The target was the DNA repair protein RadA from Gammaproteobacteria.

Target sequence: MWRPTADLAVLAAIISSLRNKALPRDWVLFGEVGLTGEIRPVQAGEERIRDASKHGFSHAIVPAANAPRKPLKGMKVTAVKHLSEVISALREAAI

Starting nanobody (numbered sequentially, like the target): QVQLQESGGGLVQPGGSLRLSCAASGTISGLFLMGWYRQAPGKERELVASILSDGTALYAESVEGRFTISRDNVKNTLYLQMNSLKPEDTAMYYCRDELSGSWGQGTQVTVSS

Structure prediction before any mutation:
């Protein structure tokens, strides 16, 4: 009946807490994290990215399957397939 | 619903070691996202270690190299091996299932000469 998954934003918050470094306020993160660390798309993910762009977010870390096919002006999209890629992206931002 | 029970705390001298255990019941196999937190007197509860279902372990800088988080998926038990303990590690230690938000009751670790 119930299958454990976690929102990528929760995992990013955990990493931020462990490293005592705040996530940038203009970043958005979403995705469903599976048992083996796979990153699954969420419903209406592409719309979430476009809405985030309109609200002043400049960076999105999102499932590859949710990534927009066309670049969004002023928005960097980091498409990820696995949790290891998320951790690497956060490390590159000194988190 | 998941229930968590910590054990293994105690009084230890600086430089000593302790191994904390967290027994989970009612948990879905794999203990998907678990963490150890601590709260020292007069301080906020802080996350010190986290482990994912695939065994990836993440640590706060203050404990990295000294603490090791692990789990036994057969026994549904989370562990925290604490080595080279310092007085500043003195705190109530809690395990947490991050998915459900459930906490254990805590186990006291006191590092004092």
């Amino acid at each position: 009946m119930w299958r454990p998954t976690a929102d990528l934003a929760v995992l990013a918050a955990i990493i931020s807490s462990l490293r005592n470094k705040a996530l940038p306020r203009d970043w958005v993160l979403f995705g469903e994290v599976g048992l083996t660390g796979e990153i699954r798309p969420v419903q209406a993910g592409e719309e979430r990215i476009r809405d985030a762009s309109k609200h002043g977010f400049s960076h999105a870390i999102v499932p590859a399957a949710n990534a927009p096919r066309k670049p969004l002006k002023g928005m960097k999209v980091t498409a990820v397939k696995h949790l290891s890629e998320v951790i690497s992206a956060l490390r590159e931002a000194a988190i | 619903q998941v229930q968590l029970q910590e054990s293994g705390g105690g009084l230890v001298q600086p430089g000593g070691s302790l191994r904390l255990s967290c027994a989970a019941s009612g948990t879905i196999s794999g203990l998907f996202l678990m963490g150890w937190y601590r709260q020292a007197p007069g301080k906020e509860r802080e996350l010190v270690a986290s482990i994912l279902s695939d065994g990836t372990a993440l640590y706060a800088e203050s404990v990295e190299g000294r603490f090791t988080i692990s789990r036994d998926n057969v026994k549904n038990t989370l562990y925290l091996q604490m080595n080279s303990l310092k007085p500043e590690d003195t705190a109530m230690y809690y395990c947490r299932d991050e998915l459900s938000g459930s906490w254990g009751q805590g186990t006291q670790v006191t590092v004092s000469s």

All structures and effects described here were computed, and real binding may differ from these predictions.

## Mutant 1

The binder mutations E98→F and L99→F, both in CDR3, were examined together, and the prediction was reduced binding. In the starting design, E98 lay against target I14 and L99 against target W2. The mutant could not be placed reliably, so the effect of either ring was unclear. The starting design remained the baseline.

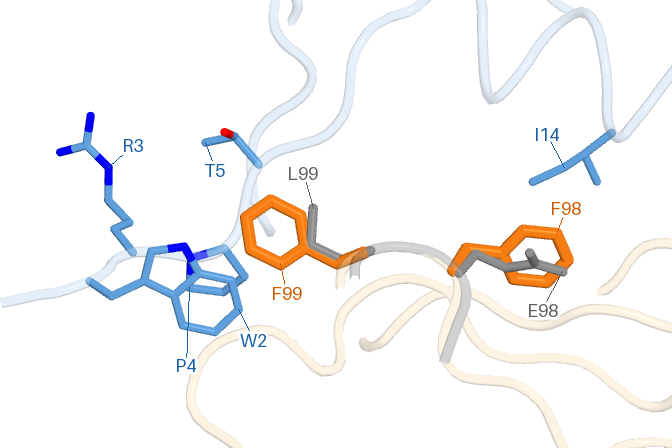
E98→F and L99→F overlaid on the baseline pose near target W2 and I14, with old side chains gray, new ones orange and target residues blue. Only one of the repeated predictions is pictured each time, with dashes for its possible hydrogen bonds; the text counts only contacts that most of the models share.

## Mutant 2

With F32→T in CDR1 and L99→I in CDR3, the binder was expected to bind more tightly. F32 had covered target P4–A6 and V33–L35, whereas the small threonine only grazed P4 and L35. Binder residue 99 moved from target W2 to A6, and binder L52 replaced L33 against target L11. Shedding the ring may have let the binder settle differently, although neither mutation was tested alone. This mutant became the baseline.

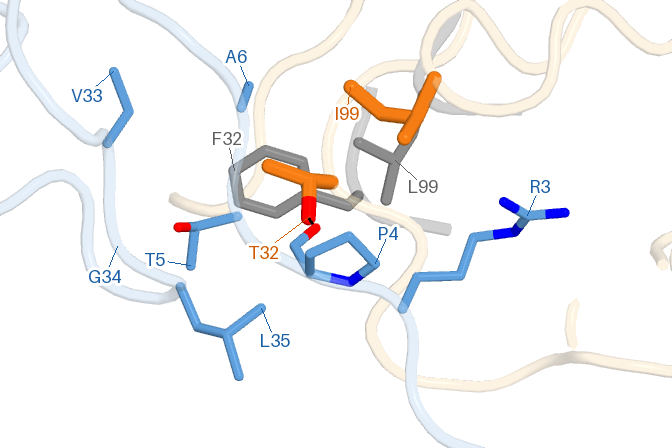
F32→T and L99→I near target P4, A6, V33 and L35.

## Mutant 3

Predicted binding fell sharply with G30→W in CDR1 and L58→Y in CDR2. G30 had only brushed target W2, while L58 had rested on the helix residues I15 and L18. Both replacements added bulk that may not have fitted, but no dependable pose emerged to show this. Both were discarded.

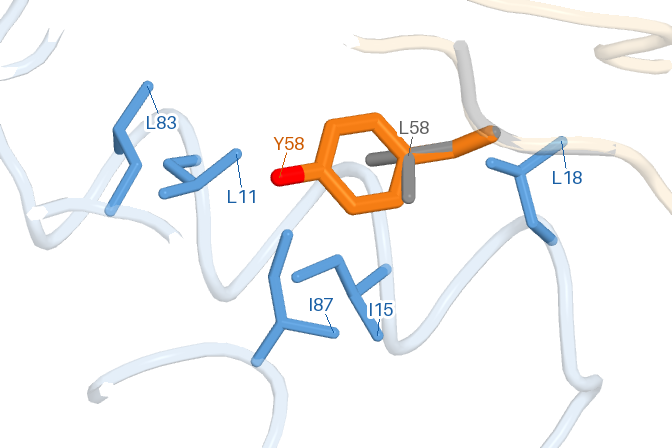
L58→Y overlaid on the baseline pose near target I15 and L18.

## Mutant 4

Taken together, G30→A and L33→F in CDR1 and D97→P in CDR3 gave a large predicted improvement. L33 had packed only on target I14, but F33 reached W2, D7, V10, L11 and I14. A broad ring plausibly suited this largely hydrophobic helix face. A30 lightly touched target L35, and residue 97 had no stable contact before or after.

The pose also shifted: binder I99 gained target W2, while L58 lost target L18 and E98 lost target I14. The gain could therefore not be assigned to F33 alone. All three mutations entered the baseline.

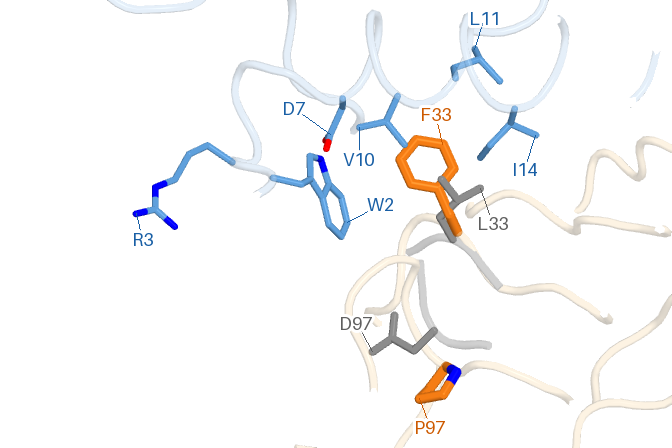
L33→F and D97→P near target W2, D7, V10, L11 and I14.

## Mutant 5

Bearing S29→V in CDR1 with S53→R and Y59→V in CDR2, the binder was predicted to bind much less strongly. S53 had hydrogen-bonded to the backbone of target G34 and packed on L35. Arginine kept only the packing, suggesting that a short hydroxyl side chain better suited that backbone. V29 lost a light touch on target L35, and V59 stayed peripheral, near L18 and R19. Binder L58 regained target L18, but F33 and I99 both left target W2. The baseline was retained.

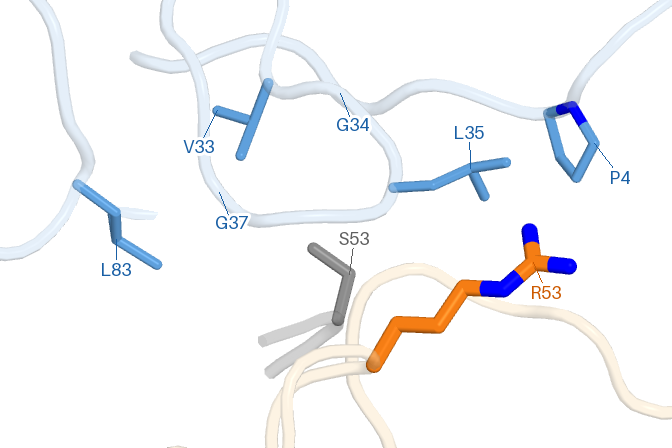
S53→R near target G34 and L35.

## Mutant 6

T32→V and L58→T were tested as a pair and were predicted to reduce binding greatly. Binder T32 had packed on target V33, and L58 on target I15. The first mutation replaced a hydroxyl with a methyl, and the second put a shorter, polar side chain at a hydrophobic contact. No reliable pose was available to distinguish their effects, and neither was kept.

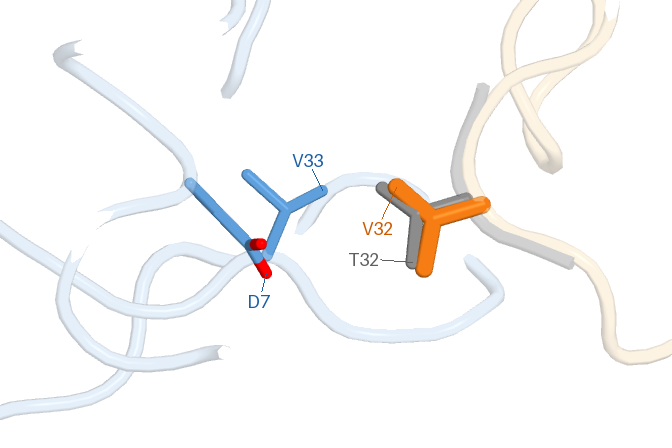
T32→V overlaid on the baseline pose near target D7 and V33.

## Mutant 7

With L58→F alone, the binder was expected to bind far less tightly. Leucine's packing on target I15 gave way to a complex with no well-defined pose. Because phenylalanine is also hydrophobic, the site appeared to depend on side-chain size or shape as well. L58 was retained.

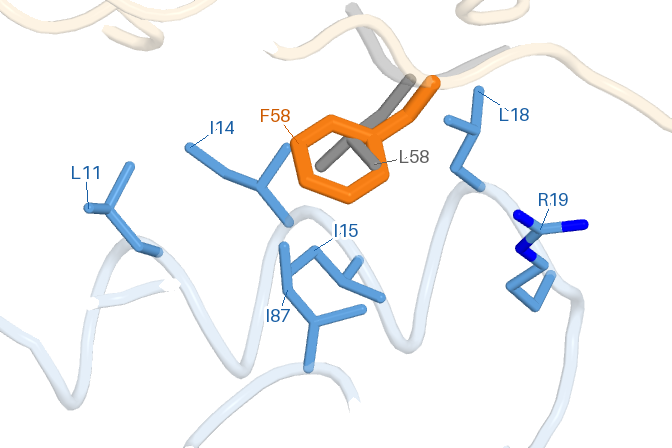
L58→F near target I14, I15 and L18.

## Mutant 8

Predicted binding stayed about the same with Y59→L. Tyrosine and leucine each only skimmed target L18, so the ring and its hydroxyl probably contributed little at this edge of the interface. The baseline kept Y59.

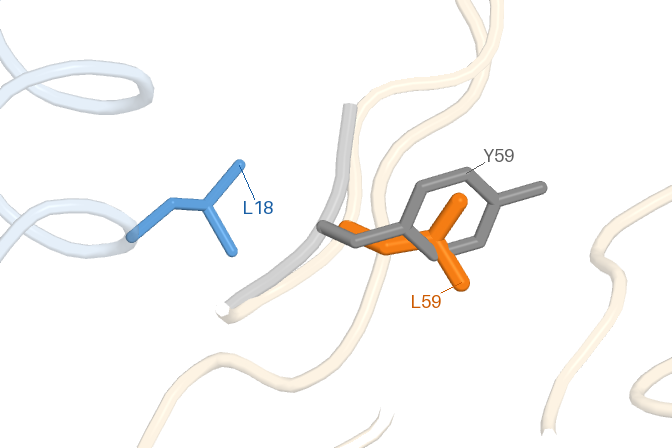
Y59→L beside target L18.

## Mutant 9

Overall, S53→A with L58→E was a large predicted setback. Alanine lacked the hydroxyl with which S53 could bond to the target G34 backbone, and glutamate put a charge where L58 had met the nonpolar target I15. Either could have been costly, but the mutant's position on the target was too uncertain to tell. Both mutations were dropped.

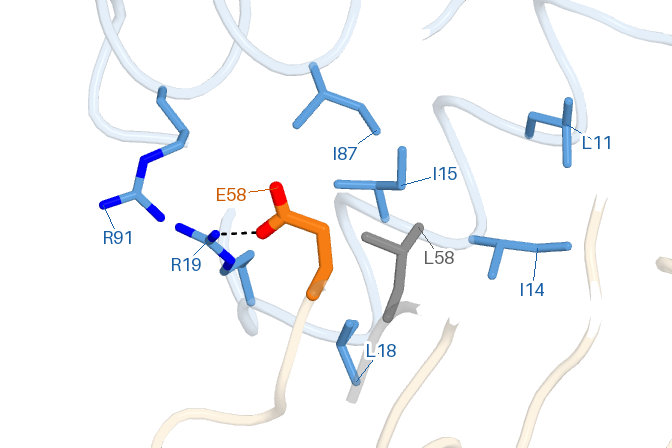
L58→E near target I15, L18 and R19.

## Mutant 10

Bearing L52→A in CDR2, the binder was predicted to bind more strongly. L52 had packed on target L11 and L83, whereas alanine made only slight contact with L83. Elsewhere, binder E98 regained target I14 and F33 lost target W2. The lost packing did not account for a gain, but a smaller side chain may have eased crowding and let neighboring residues seat better. This mutant became the baseline.

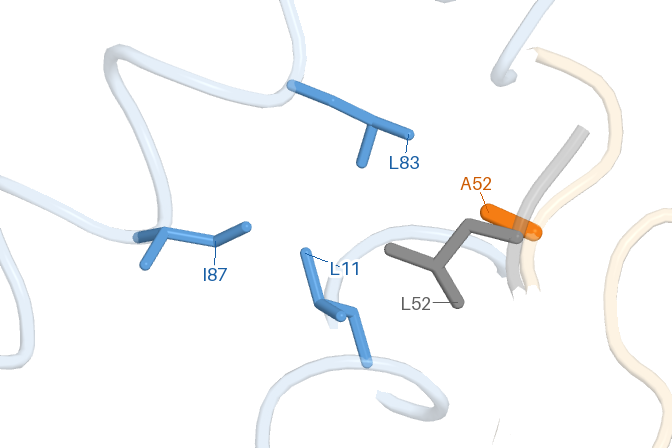
L52→A near target L11, L83 and I87.

## Mutant 11

The CDR2 mutations D54→N and L58→W were examined together, and the prediction was much weaker binding. Binder D54 had lain against target T36 and G37, and L58 against target I15. Asparagine removed a charge with little change in size, while tryptophan added a large ring. The mutant had no trustworthy pose. The earlier result for L58→F made the ring a plausible cause, without clearing N54. The baseline was unchanged.

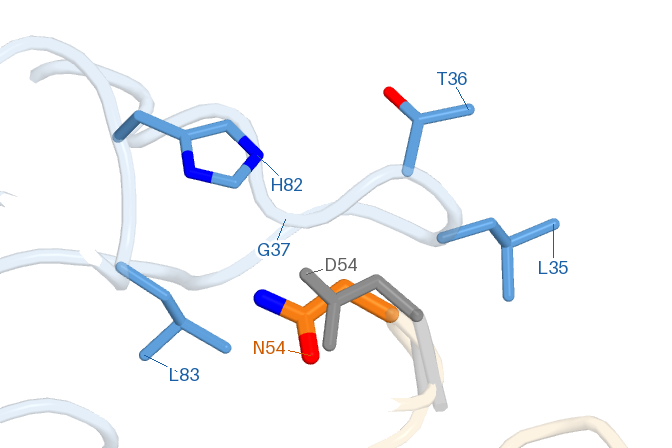
D54→N overlaid on the baseline pose near target T36 and G37.

## Mutant 12

With S50→Y and D54→S in CDR2 and E98→V in CDR3, the binder was expected to bind much less tightly. Y50 packed on target L11 and I14, where serine had only brushed I14. S54 kept target T36 and formed a backbone-to-backbone hydrogen bond with L35, but lost G37. V98 kept target I14 but lost V10, possibly because it was shorter than glutamate. The new contacts evidently did not offset the other changes, and the mutant was set aside.

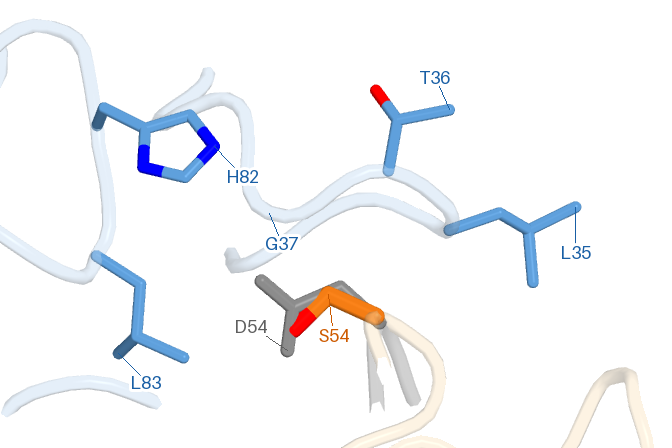
D54→S near target L35, T36 and G37.

## Mutant 13

Predicted binding dropped steeply with D54→P alone. The packing on target T36 and G37 was replaced by a faint contact with L35. Binder T32 also lost target V33, and S53 lost its packing on target L35. Proline restricts the backbone and may have changed how CDR2 met this target loop. D54 was retained.

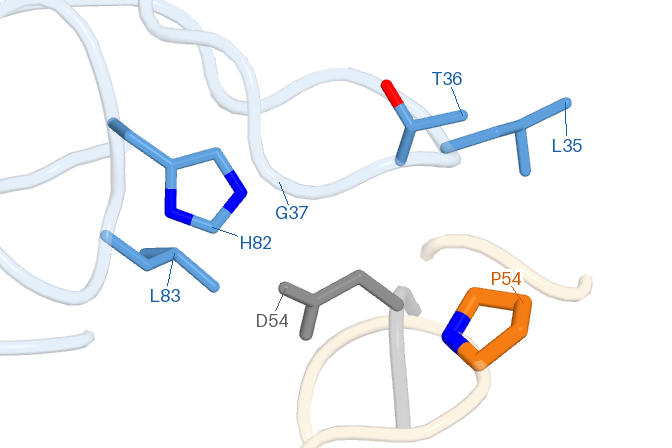
D54→P near target L35, T36 and G37.

## Mutant 14

Taken together, S50→N and L58→R were a major predicted setback. Binder S50 had been in marginal contact with target I14, and L58 had packed on I15. Larger polar or charged groups were probably a poor match for this hydrophobic surface, though no convincing pose was found to confirm it. Neither was carried forward.

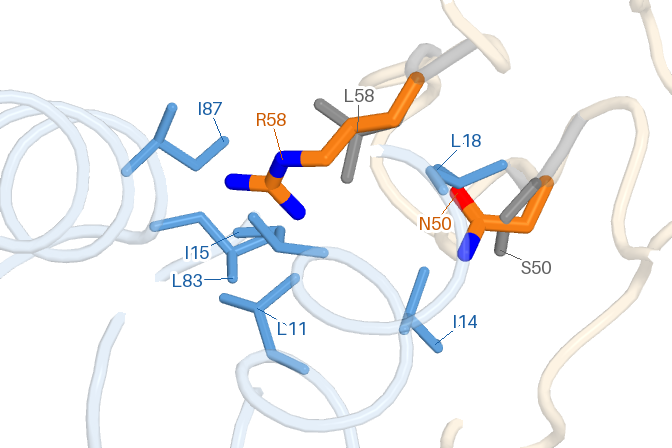
S50→N and L58→R overlaid on the baseline pose near target I14, I15 and L18.

## Mutant 15

Bearing A30→S and L58→F, the binder was predicted to bind far less strongly. Residue 30 made no lasting target contact in either form. This time F58 could be placed, and it reached target L11 and I87 as well as I15. Binder E64 gained a salt bridge to target R19, while E98 lost target I14. These mostly added contacts did not explain the decline, which nevertheless matched that of L58→F alone. The baseline stood.

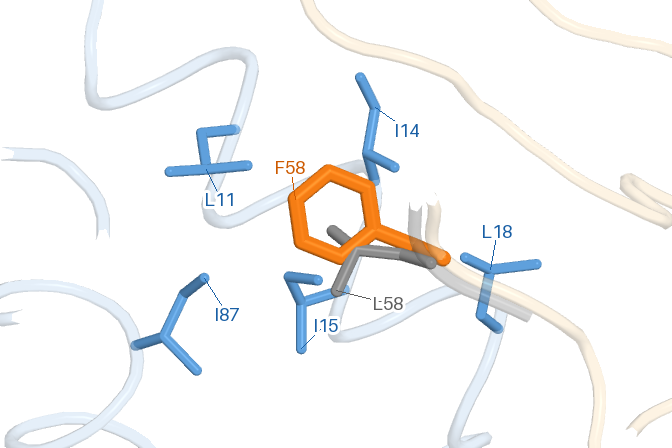
L58→F near target L11, I15 and I87.

## Mutant 16

A52→L, D54→T and E98→F were tested in combination and were predicted to reduce binding. The restored leucine again packed on target L11 and L83. T54 contacted target L83 instead of T36 and G37, and F98 met V10 and I14, as glutamate had. Binder T32 lost target V33, and S53 lost its hydrogen bond to target G34. A weaker hold on target V33–G37 may have caused the decline, and the mutations were not kept.

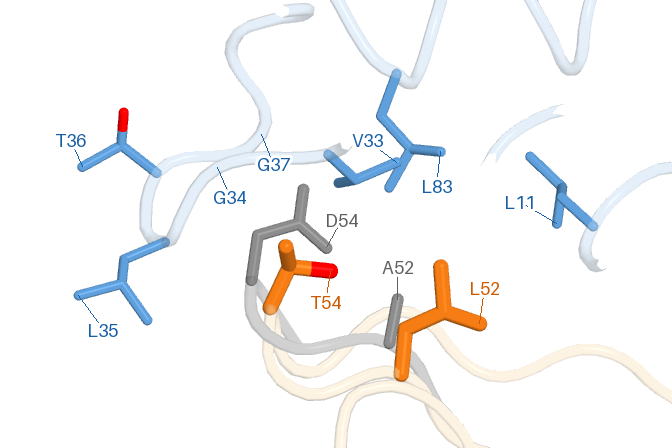
A52→L and D54→T near target L11, T36, G37 and L83.

## Mutant 17

With S29→K, F33→L and A52→F, the binder was expected to bind far less tightly. K29, like serine, only grazed target L35. L33 kept target I14 but gave up D7, V10 and L11, while F52 packed on L11 and L83. Binder S53 switched its hydrogen bond from the target G34 backbone to that of L35, and D54 lost target G37. The result was consistent with a preference for bulk at binder position 33 rather than 52, although the effects were not separable. The baseline was retained.

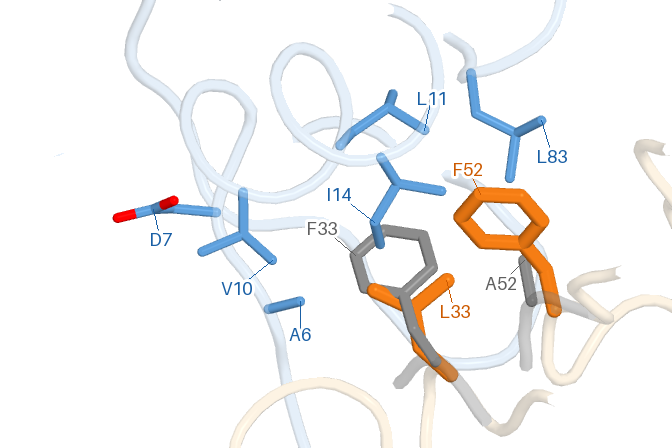
F33→L and A52→F near target V10, L11, I14 and L83.

## Mutant 18

Predicted binding went down with D54→P and Y59→L. Here P54 kept target T36 and G37 and added L83, while L59, like tyrosine, only brushed L18. Binder S53 lost its packing on target L35, and L58 lost target I15. As with D54→P alone, proline appeared to disturb other contacts, though why the decline was milder remained unclear. Neither mutation was adopted.

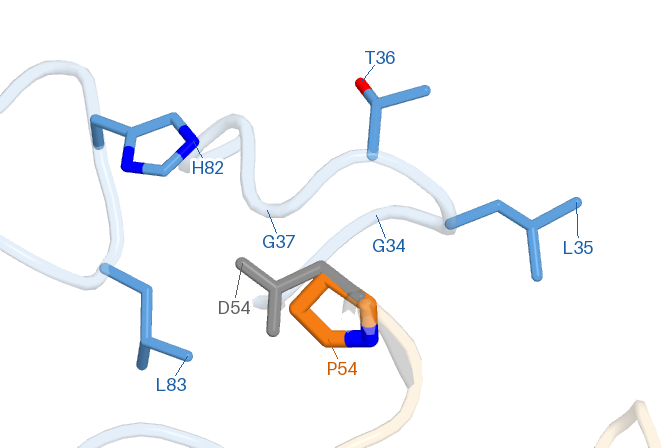
D54→P near target T36, G37 and L83.

## Mutant 19

Overall, S53→I with D54→L was a large predicted setback. The original pair had packed along target L35–G37, with S53 hydrogen-bonded to the G34 backbone. The bulkier nonpolar side chains could not form that bond and may have crowded the loop, but the mutant could not be positioned with confidence. The baseline was unchanged.

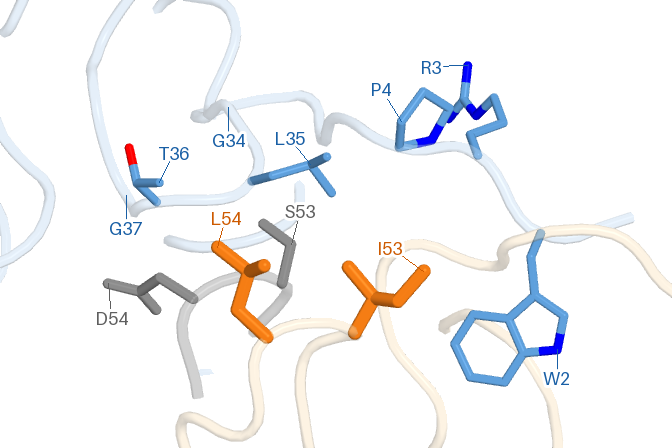
S53→I and D54→L overlaid on the baseline pose near target G34–G37.

## Final design and target preferences

The best design was mutant 10, which carried G30→A, F32→T, L33→F, L52→A, D97→P and L99→I. It was predicted to bind far better than the starting design, and its interface was modelled with moderate confidence.

Final sequence: QVQLQESGGGLVQPGGSLRLSCAASGTISALTFMGWYRQAPGKERELVASIASDGTALYAESVEGRFTISRDNVKNTLYLQMNSLKPEDTAMYYCRPEISGSWGQGTQVTVSS

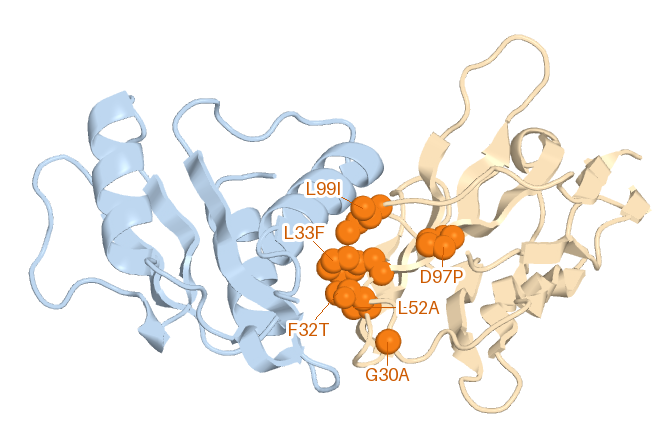
The final complex, with the target pale blue, the binder pale orange and side chains that differ from the start as orange spheres.

The predictions favored hydrophobic coverage of the target helix spanning D7–L18. Binder F33 supplied an aromatic ring across D7, V10, L11 and I14, framework L47 covered I14 and L18, and L58 met I15. In CDR3, E98 lay on target V10 and I14, and I99 on V10. Leucine was the preferred residue at binder position 58: every mutant with an aromatic, polar or charged replacement was predicted to be far worse, although only phenylalanine was tested alone.

Along target V33–G37, the predictions favored compact polar side chains. Binder T32 sat on V33 and also reached D7, S53 bonded to the G34 backbone and packed on L35, and D54 lay against T36 and G37. Alanine was favored over leucine at binder position 52, facing target L83, while position 59 accepted either tyrosine or leucine.

The predictions argued against added bulk at 52, rings at 58, proline at 54 and, less directly, loss of the hydroxyl at 53. Extra contacts were not in themselves a sign of better predicted binding, particularly when existing contacts with the target helix or loop were lost.